Side-chain edits to a nanobody against a DUF6471 domain protein

The starting design was a 117-residue nanobody (VHH) set against a largely helical patch of a DUF6471 domain-containing protein from Caulobacterales. All structures and outcomes described here were computed, and none was measured in an experiment.

Target sequence, possibly one domain of the protein: MTIPVTPVAAAPRVIQKVPVKAILKAELKRRDMTYADLVACLAAQGVTETEANLRNKISRGAFTAAFFIQCLTAIGCDVVQIRPSAPASQE

Starting nanobody: EVQLVESGGGLVQPGGSLTLSCAASGFTFSSYIMAWYRQAPGKKRELVAHINTGGKPYYMKSVKGRFTISRDNAKNSVYLQMNSLRAEDTAVYYCAALKAGGTTVYWGQGTLVTVSS

Predicted complex (target, then binder):
């Protein structure tokens, strides 16, 4: 029996659901920012939020797209990778 | 009374450099995140760079590598060194002080930067 050679990745990549809270947490970590810092940055954009409510929204992952964009904008993040990076080759 | 006073704005050609300064008074400077925002005509004010209480800077992508934010807690001052300026950097630049965990934000009056041939 002849085993086919490793197939070329011919099929389009399946779009994975992106966990938006993980994106926000990563951008905060990249900036060495706490949720308290995010509250201050949101206030600078005229968005009033308490740290407790912010923690709850982020923990549940059930925030609106508008809120997500407000947070990213507030911390100066104007580009995010929505699709996961391609997996690295197996080592 | 809280004051943030920007200086250093002006007219510069593309590719040129400017240093903005912001002198602060009336609050405990070392306890605040310091930031530069800018507002171009007809656009919303946007964050350019910030520097946290520990001195770690962050930049919006379009200015990273060209702008440098720094702070001097002894002089109650924050600076923005702007290199390789482009026409799209034309804006009024505002100094801001942000208290972590609070809603208090102090703003300067702004300094105009014009990048034009």
């Amino acid at each position: 029996m002849t085993i086919p050679v490793t197939p070329v990745a011919a099929a389009p990549r399946v779009i994975q659901k992106v966990p938006v809270k993980a994106i926000l947490k990563a951008e905060l970590k990249r900036r060495d920012m706490t949720y308290a810092d995010l509250v201050a940055c949101l206030a600078a954009q005229g968005v009033t939020e308490t740290e407790a409510n912010l923690r709850n929204k982020i923990s549940r992952g059930a925030f609106t797209a508008a809120f997500f964009i407000q947070c990213l904008t507030a911390i100066g993040c104007d580009v995010v990778q929505i699709r996961p990076s391609a997996p690295a080759s197996q080592e | 009374e809280v004051q943030l006073v920007e200086s250093g704005g002006g007219l510069v050609q593309p590719g040129g450099s400017l240093t903005l300064s912001c002198a602060a008074s009336g609050f405990t400077f070392s306890s605040y995140i310091m930031a530069w925002y800018r507002q171009a005509p007809g656009k919303k004010r946007e964050l350019v760079a910030h520097i946290n209480t520990g001195g770690k800077p962050y930049y919006m992508k379009s200015v990273k590598g060209r702008f440098t934010i720094s702070r001097d807690n002894a002089k109650n001052s924050v600076y923005l060194q702007m290199n390789s300026l482009r026409a799209e950097d034309t804006a009024v630049y505002y100094c801001a002080a942000l208290k972590a965990g609070g809603t208090t934000v102090y703003w300067g009056q702004g300094t105009l930067v014009t990048v034009s041939s």

Residues are numbered sequentially along each chain, with no antibody numbering scheme. In the binder's CDR3, Leu98 lay against target Ala40, Cys41 and Ala44, Val105 covered target Ala43 and Ala44, and Gly101 formed a backbone-to-backbone hydrogen bond with target Ala36. In CDR2, His50 met target Met33, Lys56 met target Asp32, and Tyr58 rested on target Arg31 and hydrogen-bonded to it. CDR1 placed Ile33 against target Asp37, while framework residues Leu47 and Trp107 touched target Ile75 and Ala44, respectively. Each round edited the incumbent, meaning the best design up to that point.

Round 1. Flagging Y58Q+A100F: predicted to be looser than the incumbent. Binder Tyr58 had offered target Arg31 both a ring and a hydrogen bond, while binder Ala100 had only grazed target Ala36, Asp37 and Ala40. The variant could not be placed reliably, so the cost may have come from losing the ring, crowding the helix with phenylalanine, or both. The starting design stayed.

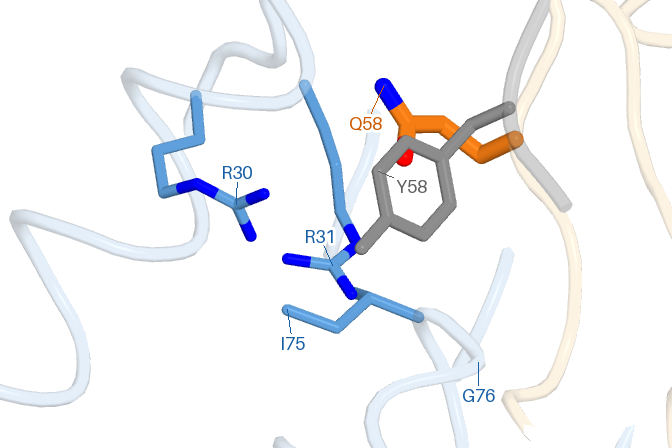
Y58Q near target Arg30, Arg31, Ile75 and Gly76, with the old side chain in gray, the new one in orange and target residues in blue. Here and below, any dashes link polar atoms that lie close in one sampled model; some don't hold up in repeat predictions, and the text doesn't count them.

Round 2. Change: K99R+A100T. Predicted effect on the binder's hold: neither tighter nor looser. Arginine at binder position 99 skimmed target Ala40, as lysine had. Binder Thr100 settled against target Ala36 and hydrogen-bonded to target Asp37, but these closer contacts brought no net benefit, and neither edit was kept.

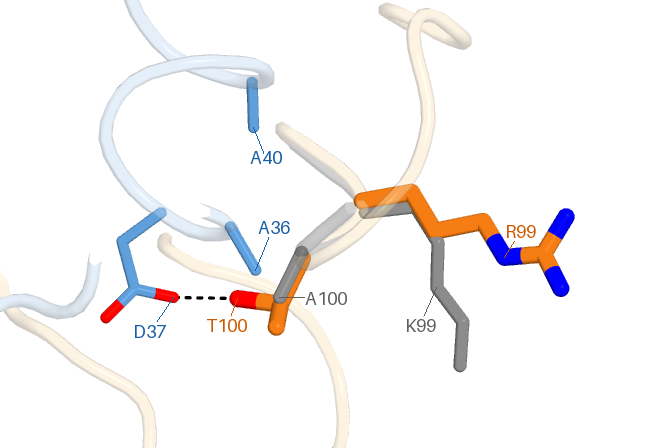
K99R+A100T with target Ala36, Asp37 and Ala40.

Round 3. The short version for A100M+G101L: much worse predicted binding. Binder Gly101 had brought its backbone close enough to bond with that of target Ala36. No dependable pose emerged with the larger residues, possibly because the loop could no longer approach the helix so closely. Both edits were dropped.

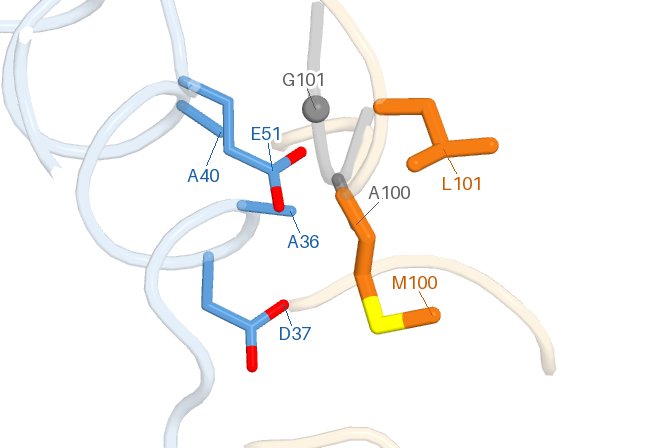
A100M+G101L with target Ala36, Asp37, Ala40 and Glu51.

Round 4. The entry for I33L: no predicted change from the incumbent. Binder Ile33 had leaned on target Asp37, whereas leucine made only glancing contact with target Met33 and Asp37. Moving the branch point of this hydrophobic side chain seemed tolerable here, but isoleucine stayed.

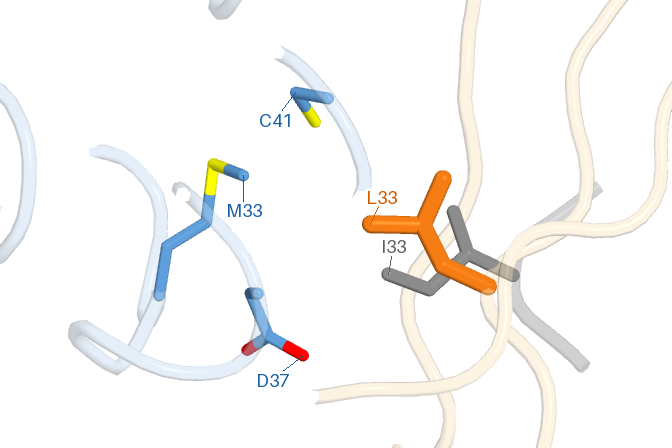
I33L beside target Met33, Asp37 and Cys41.

Round 5. Flagging N52K+Y58D: predicted to be tighter than the incumbent. Binder Asn52 had hardly reached target Asp32, but lysine hydrogen-bonded to that residue's backbone and formed a salt bridge with target Asp37. Binder Asp58 stayed against target Arg31, with a salt bridge replacing tyrosine's hydrogen bond. Elsewhere, binder Tyr37 and Lys61 gained contact with target Ala44 and Val79, respectively, and binder Lys56 left target Asp32. Matching the target's charges plausibly helped, though neither edit could be credited alone. Both were carried forward.

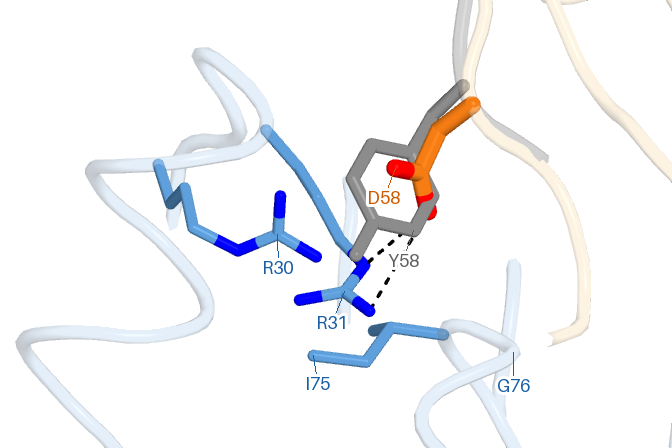
Y58D among target Arg30, Arg31, Ile75 and Gly76.

Round 6. Change: K99W+G101M. Predicted effect on the hold: far looser. Binder Lys99 had been marginal to the interface, while Gly101 supplied the backbone bond to target Ala36. The new contacts were uncertain. As in round 3, a side chain in place of glycine may have obstructed the loop, although the tryptophan could also have hurt. The incumbent stood.

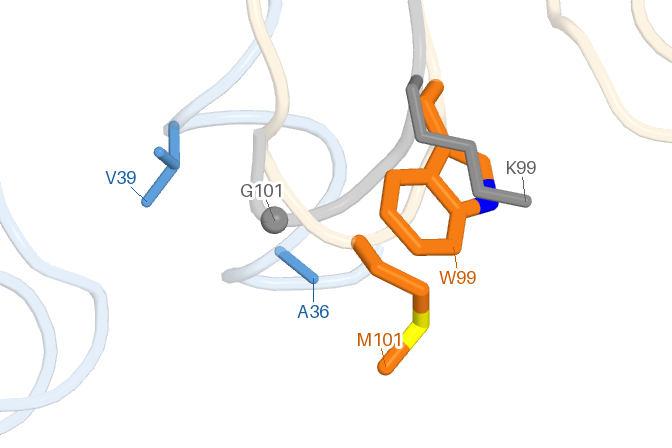
K99W+G101M laid onto the earlier design's pose, with target Ala36 and Val39.

Round 7. The short version for K99M+A100R: much weaker binding expected. In the incumbent, binder Ala100 sat directly against target Ala36 and Asp37. Arginine might seem a natural partner for that aspartate, but the variant had no trustworthy pose. The side chain may have been too long for the space, though its effect could not be separated from the methionine's. Neither was kept.

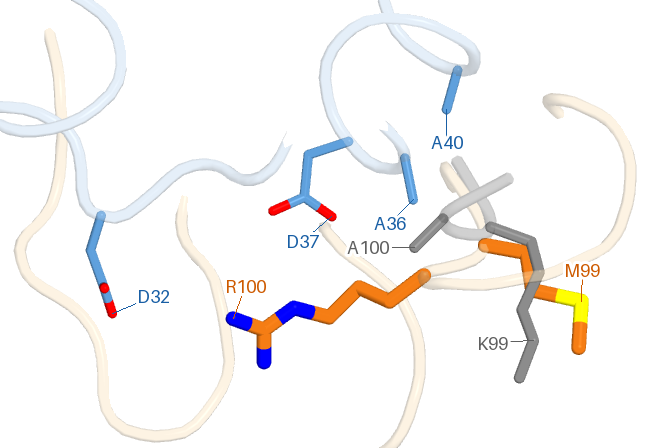
K99M+A100R overlaid on the earlier design's pose, with target Asp32, Ala36, Asp37 and Ala40.

Round 8. The entry for L98V: a large predicted regression from the incumbent. Binder Leu98 had covered target Ala40 and Cys41, and the valine variant could not be positioned with confidence. Valine is also hydrophobic, but it is shorter and branches next to the backbone, which suggested that this patch needed leucine's reach and shape. Leucine stayed.

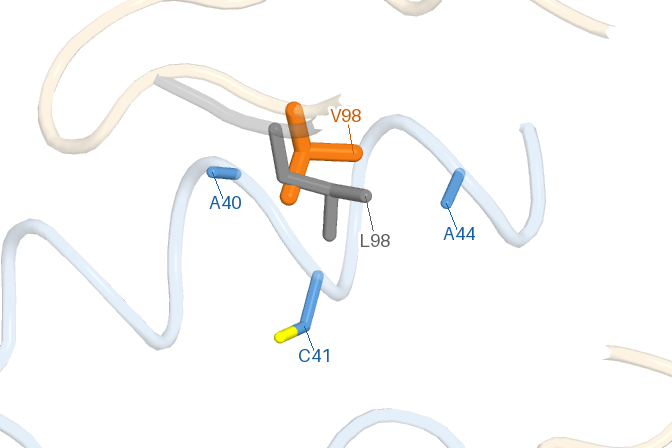
L98V facing target Ala40, Cys41 and Ala44.

Round 9. Flagging D58L+L98F: modelled as looser than the incumbent. Leucine at binder position 58 could not keep the salt bridge to target Arg31, and phenylalanine put a rigid ring where binder Leu98 had fitted against target Ala40 and Cys41. Either could explain the loss, and there was no reliable pose to decide between them. Both were discarded.

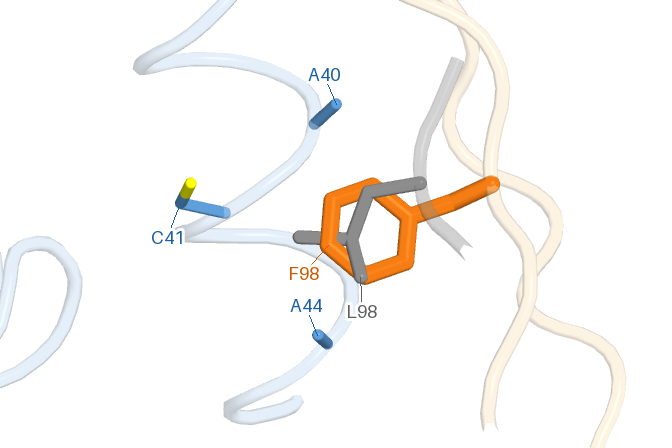
L98F facing target Ala40, Cys41 and Ala44.

Round 10. Change: I33L+K99R. Computed effect on the hold: far looser, so the incumbent remained. Binder Ile33 had rested on target Asp37 and binder Lys99 had brushed target Ala40, while the variant's placement was unresolved. The contacts did not explain the result. Both edits had appeared in neutral rounds on the starting design, so that tolerance apparently did not transfer to a new combination and background.

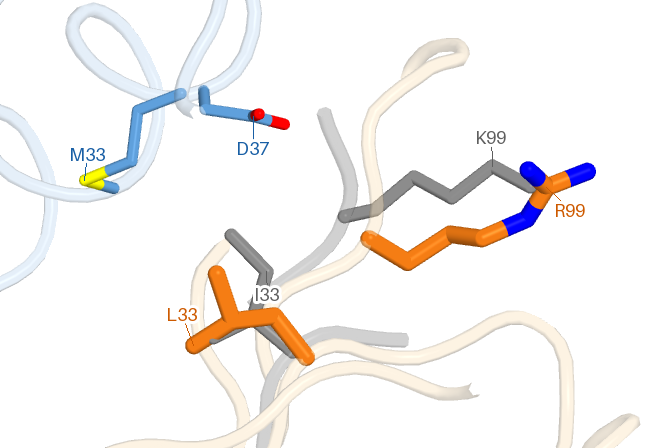
I33L+K99R laid onto the earlier design's pose, with target Met33 and Asp37.

Round 11. The short version for D58E: much worse predicted binding. Glutamate preserved the charge with which binder Asp58 had paired with target Arg31, yet no convincing pose resulted. Since the only difference was an extra methylene, the geometry at this position probably mattered more than charge alone. Aspartate was retained.

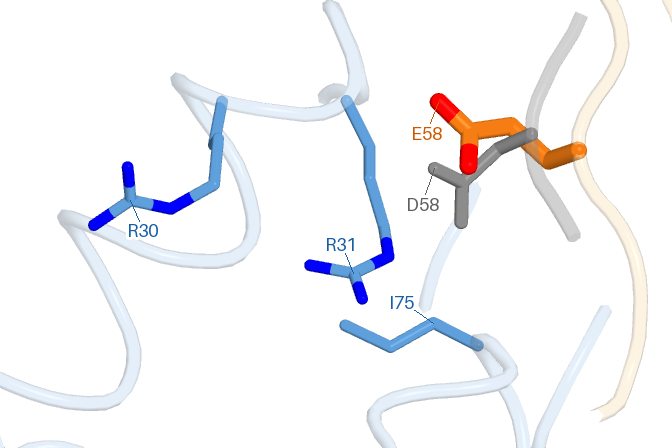
D58E near target Arg30, Arg31 and Ile75.

Round 12. The entry for A100S+G102S: a predicted improvement on the incumbent. Binder Ser100 kept alanine's contact with target Ala36 and Asp37 and added hydrogen bonds to that aspartate's side chain and backbone. Binder Ser102, like the glycine, only skirted target Val39, Ala40 and Ala43, while binder Thr103 came to rest on target Ala43. A compact hydroxyl group at position 100 was a plausible contributor, but threonine had also bonded to target Asp37 in round 2 without a gain, and Ser102 may have helped shape the loop. Both edits were adopted.

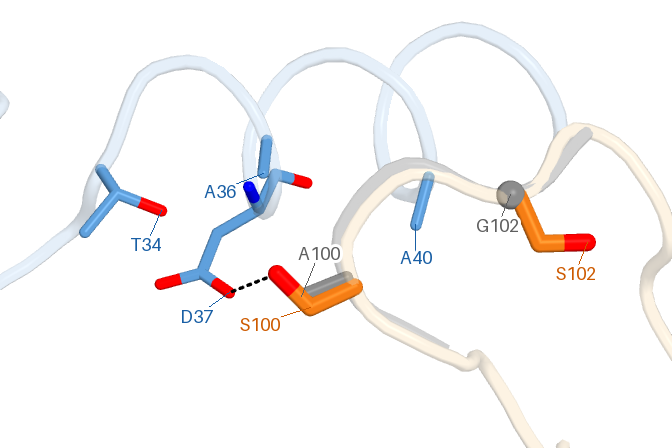
A100S+G102S with target Thr34, Ala36, Asp37 and Ala40.

Round 13. Flagging S102P+V105D: expected to be far looser than the incumbent. Binder Val105 had lain over target Ala43 and Ala44, whose methyl groups offer a carboxylate nothing in exchange for its lost water. Proline could also have distorted the loop at the lightly contacting binder position 102. Without a credible pose, both explanations remained inferences, and the pair was dropped.

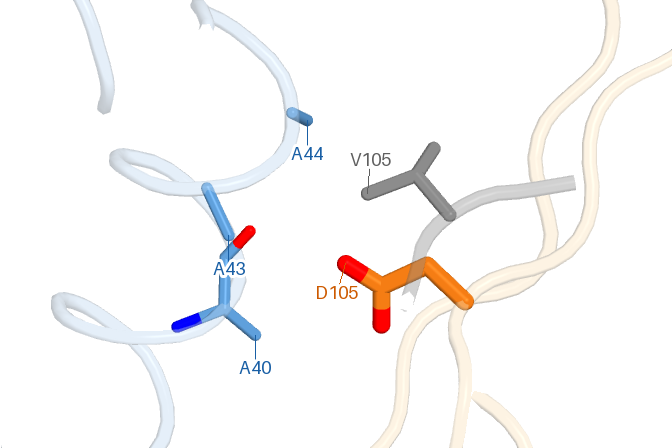
V105D beside target Ala40, Ala43 and Ala44.

Round 14. Change: D58N. Predicted effect on the hold: tighter. Binder Asn58 remained against target Arg31 but exchanged the salt bridge for a hydrogen bond to that residue's backbone. Asparagine is about the size of aspartate, can donate hydrogen bonds and is easier to remove from water, which may have suited this spot better. This variant became the incumbent.

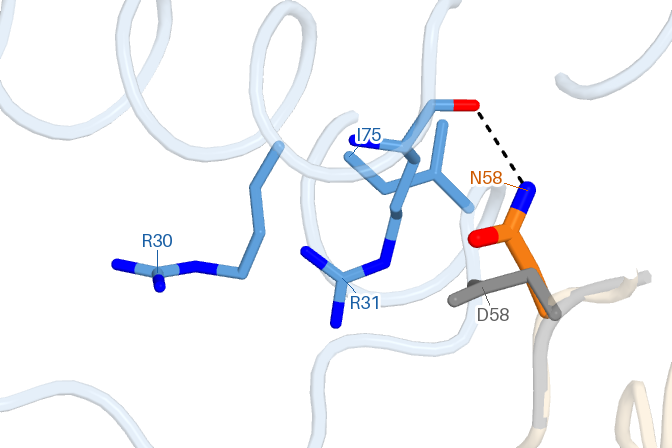
D58N near target Arg30, Arg31 and Ile75.

Round 15. The short version for L98R: much poorer binding predicted. A long, charged side chain replaced the binder leucine that had sat on target Ala40 and Cys41, and the complex could no longer be modelled reliably. That small nonpolar patch presumably accommodated neither the length nor the charge. The edit was rejected.

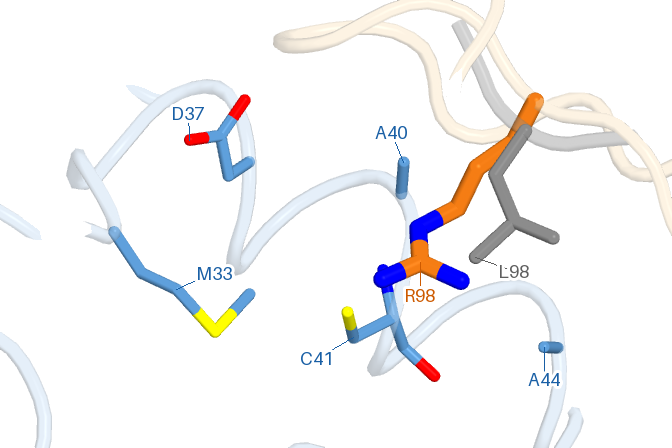
L98R overlaid on the earlier design's pose, with target Met33, Asp37, Ala40, Cys41 and Ala44.

Round 16. The entry for L98F+S100E: a steep predicted decline from the incumbent. Binder Ser100 had hydrogen-bonded to target Asp37, so glutamate would have set one negative charge beside another. Phenylalanine again replaced the leucine that met target Ala40 and Cys41. No clear pose was available to apportion the loss, and neither edit went forward.

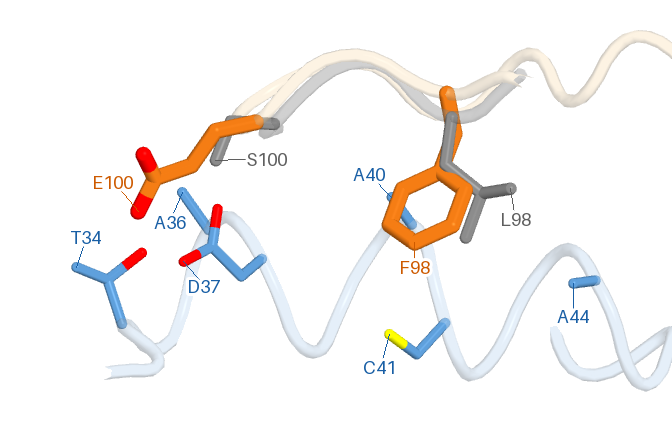
L98F+S100E laid onto the earlier design's pose, with target Ala36, Asp37, Ala40 and Cys41 among the residues drawn.

Round 17. Flagging N58D+L98V: predicted to be far looser than the incumbent. Binder Asp58 regained the salt bridge with target Arg31 but lost the backbone hydrogen bond, and binder Lys56 returned to target Asp32. Binder Val98 reached target Ala40 but no longer Cys41, supporting the idea that valine was too short. Rounds 8 and 14 suggested that both edits contributed, and neither was kept.

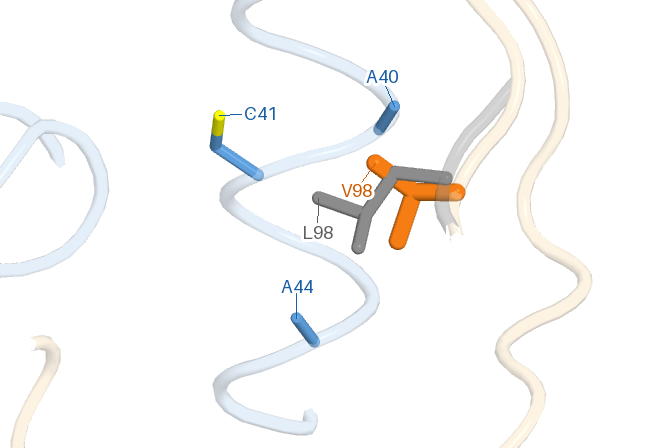
L98V with target Ala40, Cys41 and Ala44.

Round 18. Change: N58Y+V105F. Modelled effect on the hold: far looser. Binder Tyr58 still touched and hydrogen-bonded to target Arg31, though no longer to its backbone, and binder Phe105 covered target Ala43 and Ala44 as valine had. However, binder Tyr37 lost contact with target Ala44, and binder Ser100 with target Ala36. The larger rings may have nudged neighbouring parts of the binder away. The incumbent was unchanged.

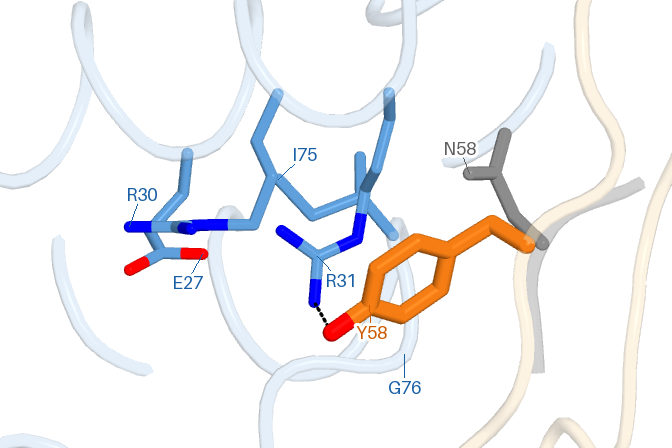
N58Y among target Glu27, Arg30, Arg31, Ile75 and Gly76.

The best design overall came from round 14 and differed from the start by N52K+Y58N+A100S+G102S. Its predicted binding was far better than the starting design's, and its interface was modelled with moderate confidence.

Final nanobody: EVQLVESGGGLVQPGGSLTLSCAASGFTFSSYIMAWYRQAPGKKRELVAHIKTGGKPNYMKSVKGRFTISRDNAKNSVYLQMNSLRAEDTAVYYCAALKSGSTTVYWGQGTLVTVSS

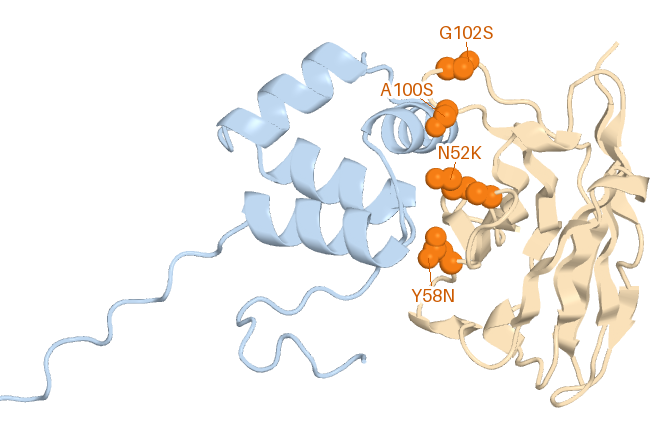
The whole final complex, with the target in pale blue, the binder in pale orange and the side chains that differ from the start as orange spheres.

Against the target's nonpolar Ala40, Cys41, Ala43 and Ala44, the predictions favored medium-sized aliphatic side chains, Leu98 and Val105 on the binder, backed by framework Tyr37 and Trp107. Leu98 had the clearest support, since valine and arginine each caused a large predicted loss alone. Other final contacts were never edited: binder His50 on target Met33, binder Leu47 on target Ile75 and Gly76, and binder Lys61 with target Asp78 and Val79.

On the polar side, the predictions favored a short amide, binder Asn58, against target Arg31 and its backbone. Around target Asp37 they favored binder Lys52 for its opposite charge and Ser100 for its small hydroxyl, with Ile33 retained alongside and Gly101 bonded to target Ala36. Lys52, Ser100 and Ser102 each entered the binder in a paired edit, so their individual value was less certain.

The binder changes to avoid, going by the predictions, were replacing Leu98 and putting glutamate at position 58. On the weaker evidence of paired edits, the predictions also favored keeping bulk out of positions 100 and 101, proline out of 102, and both negative charge and an aromatic ring out of 105.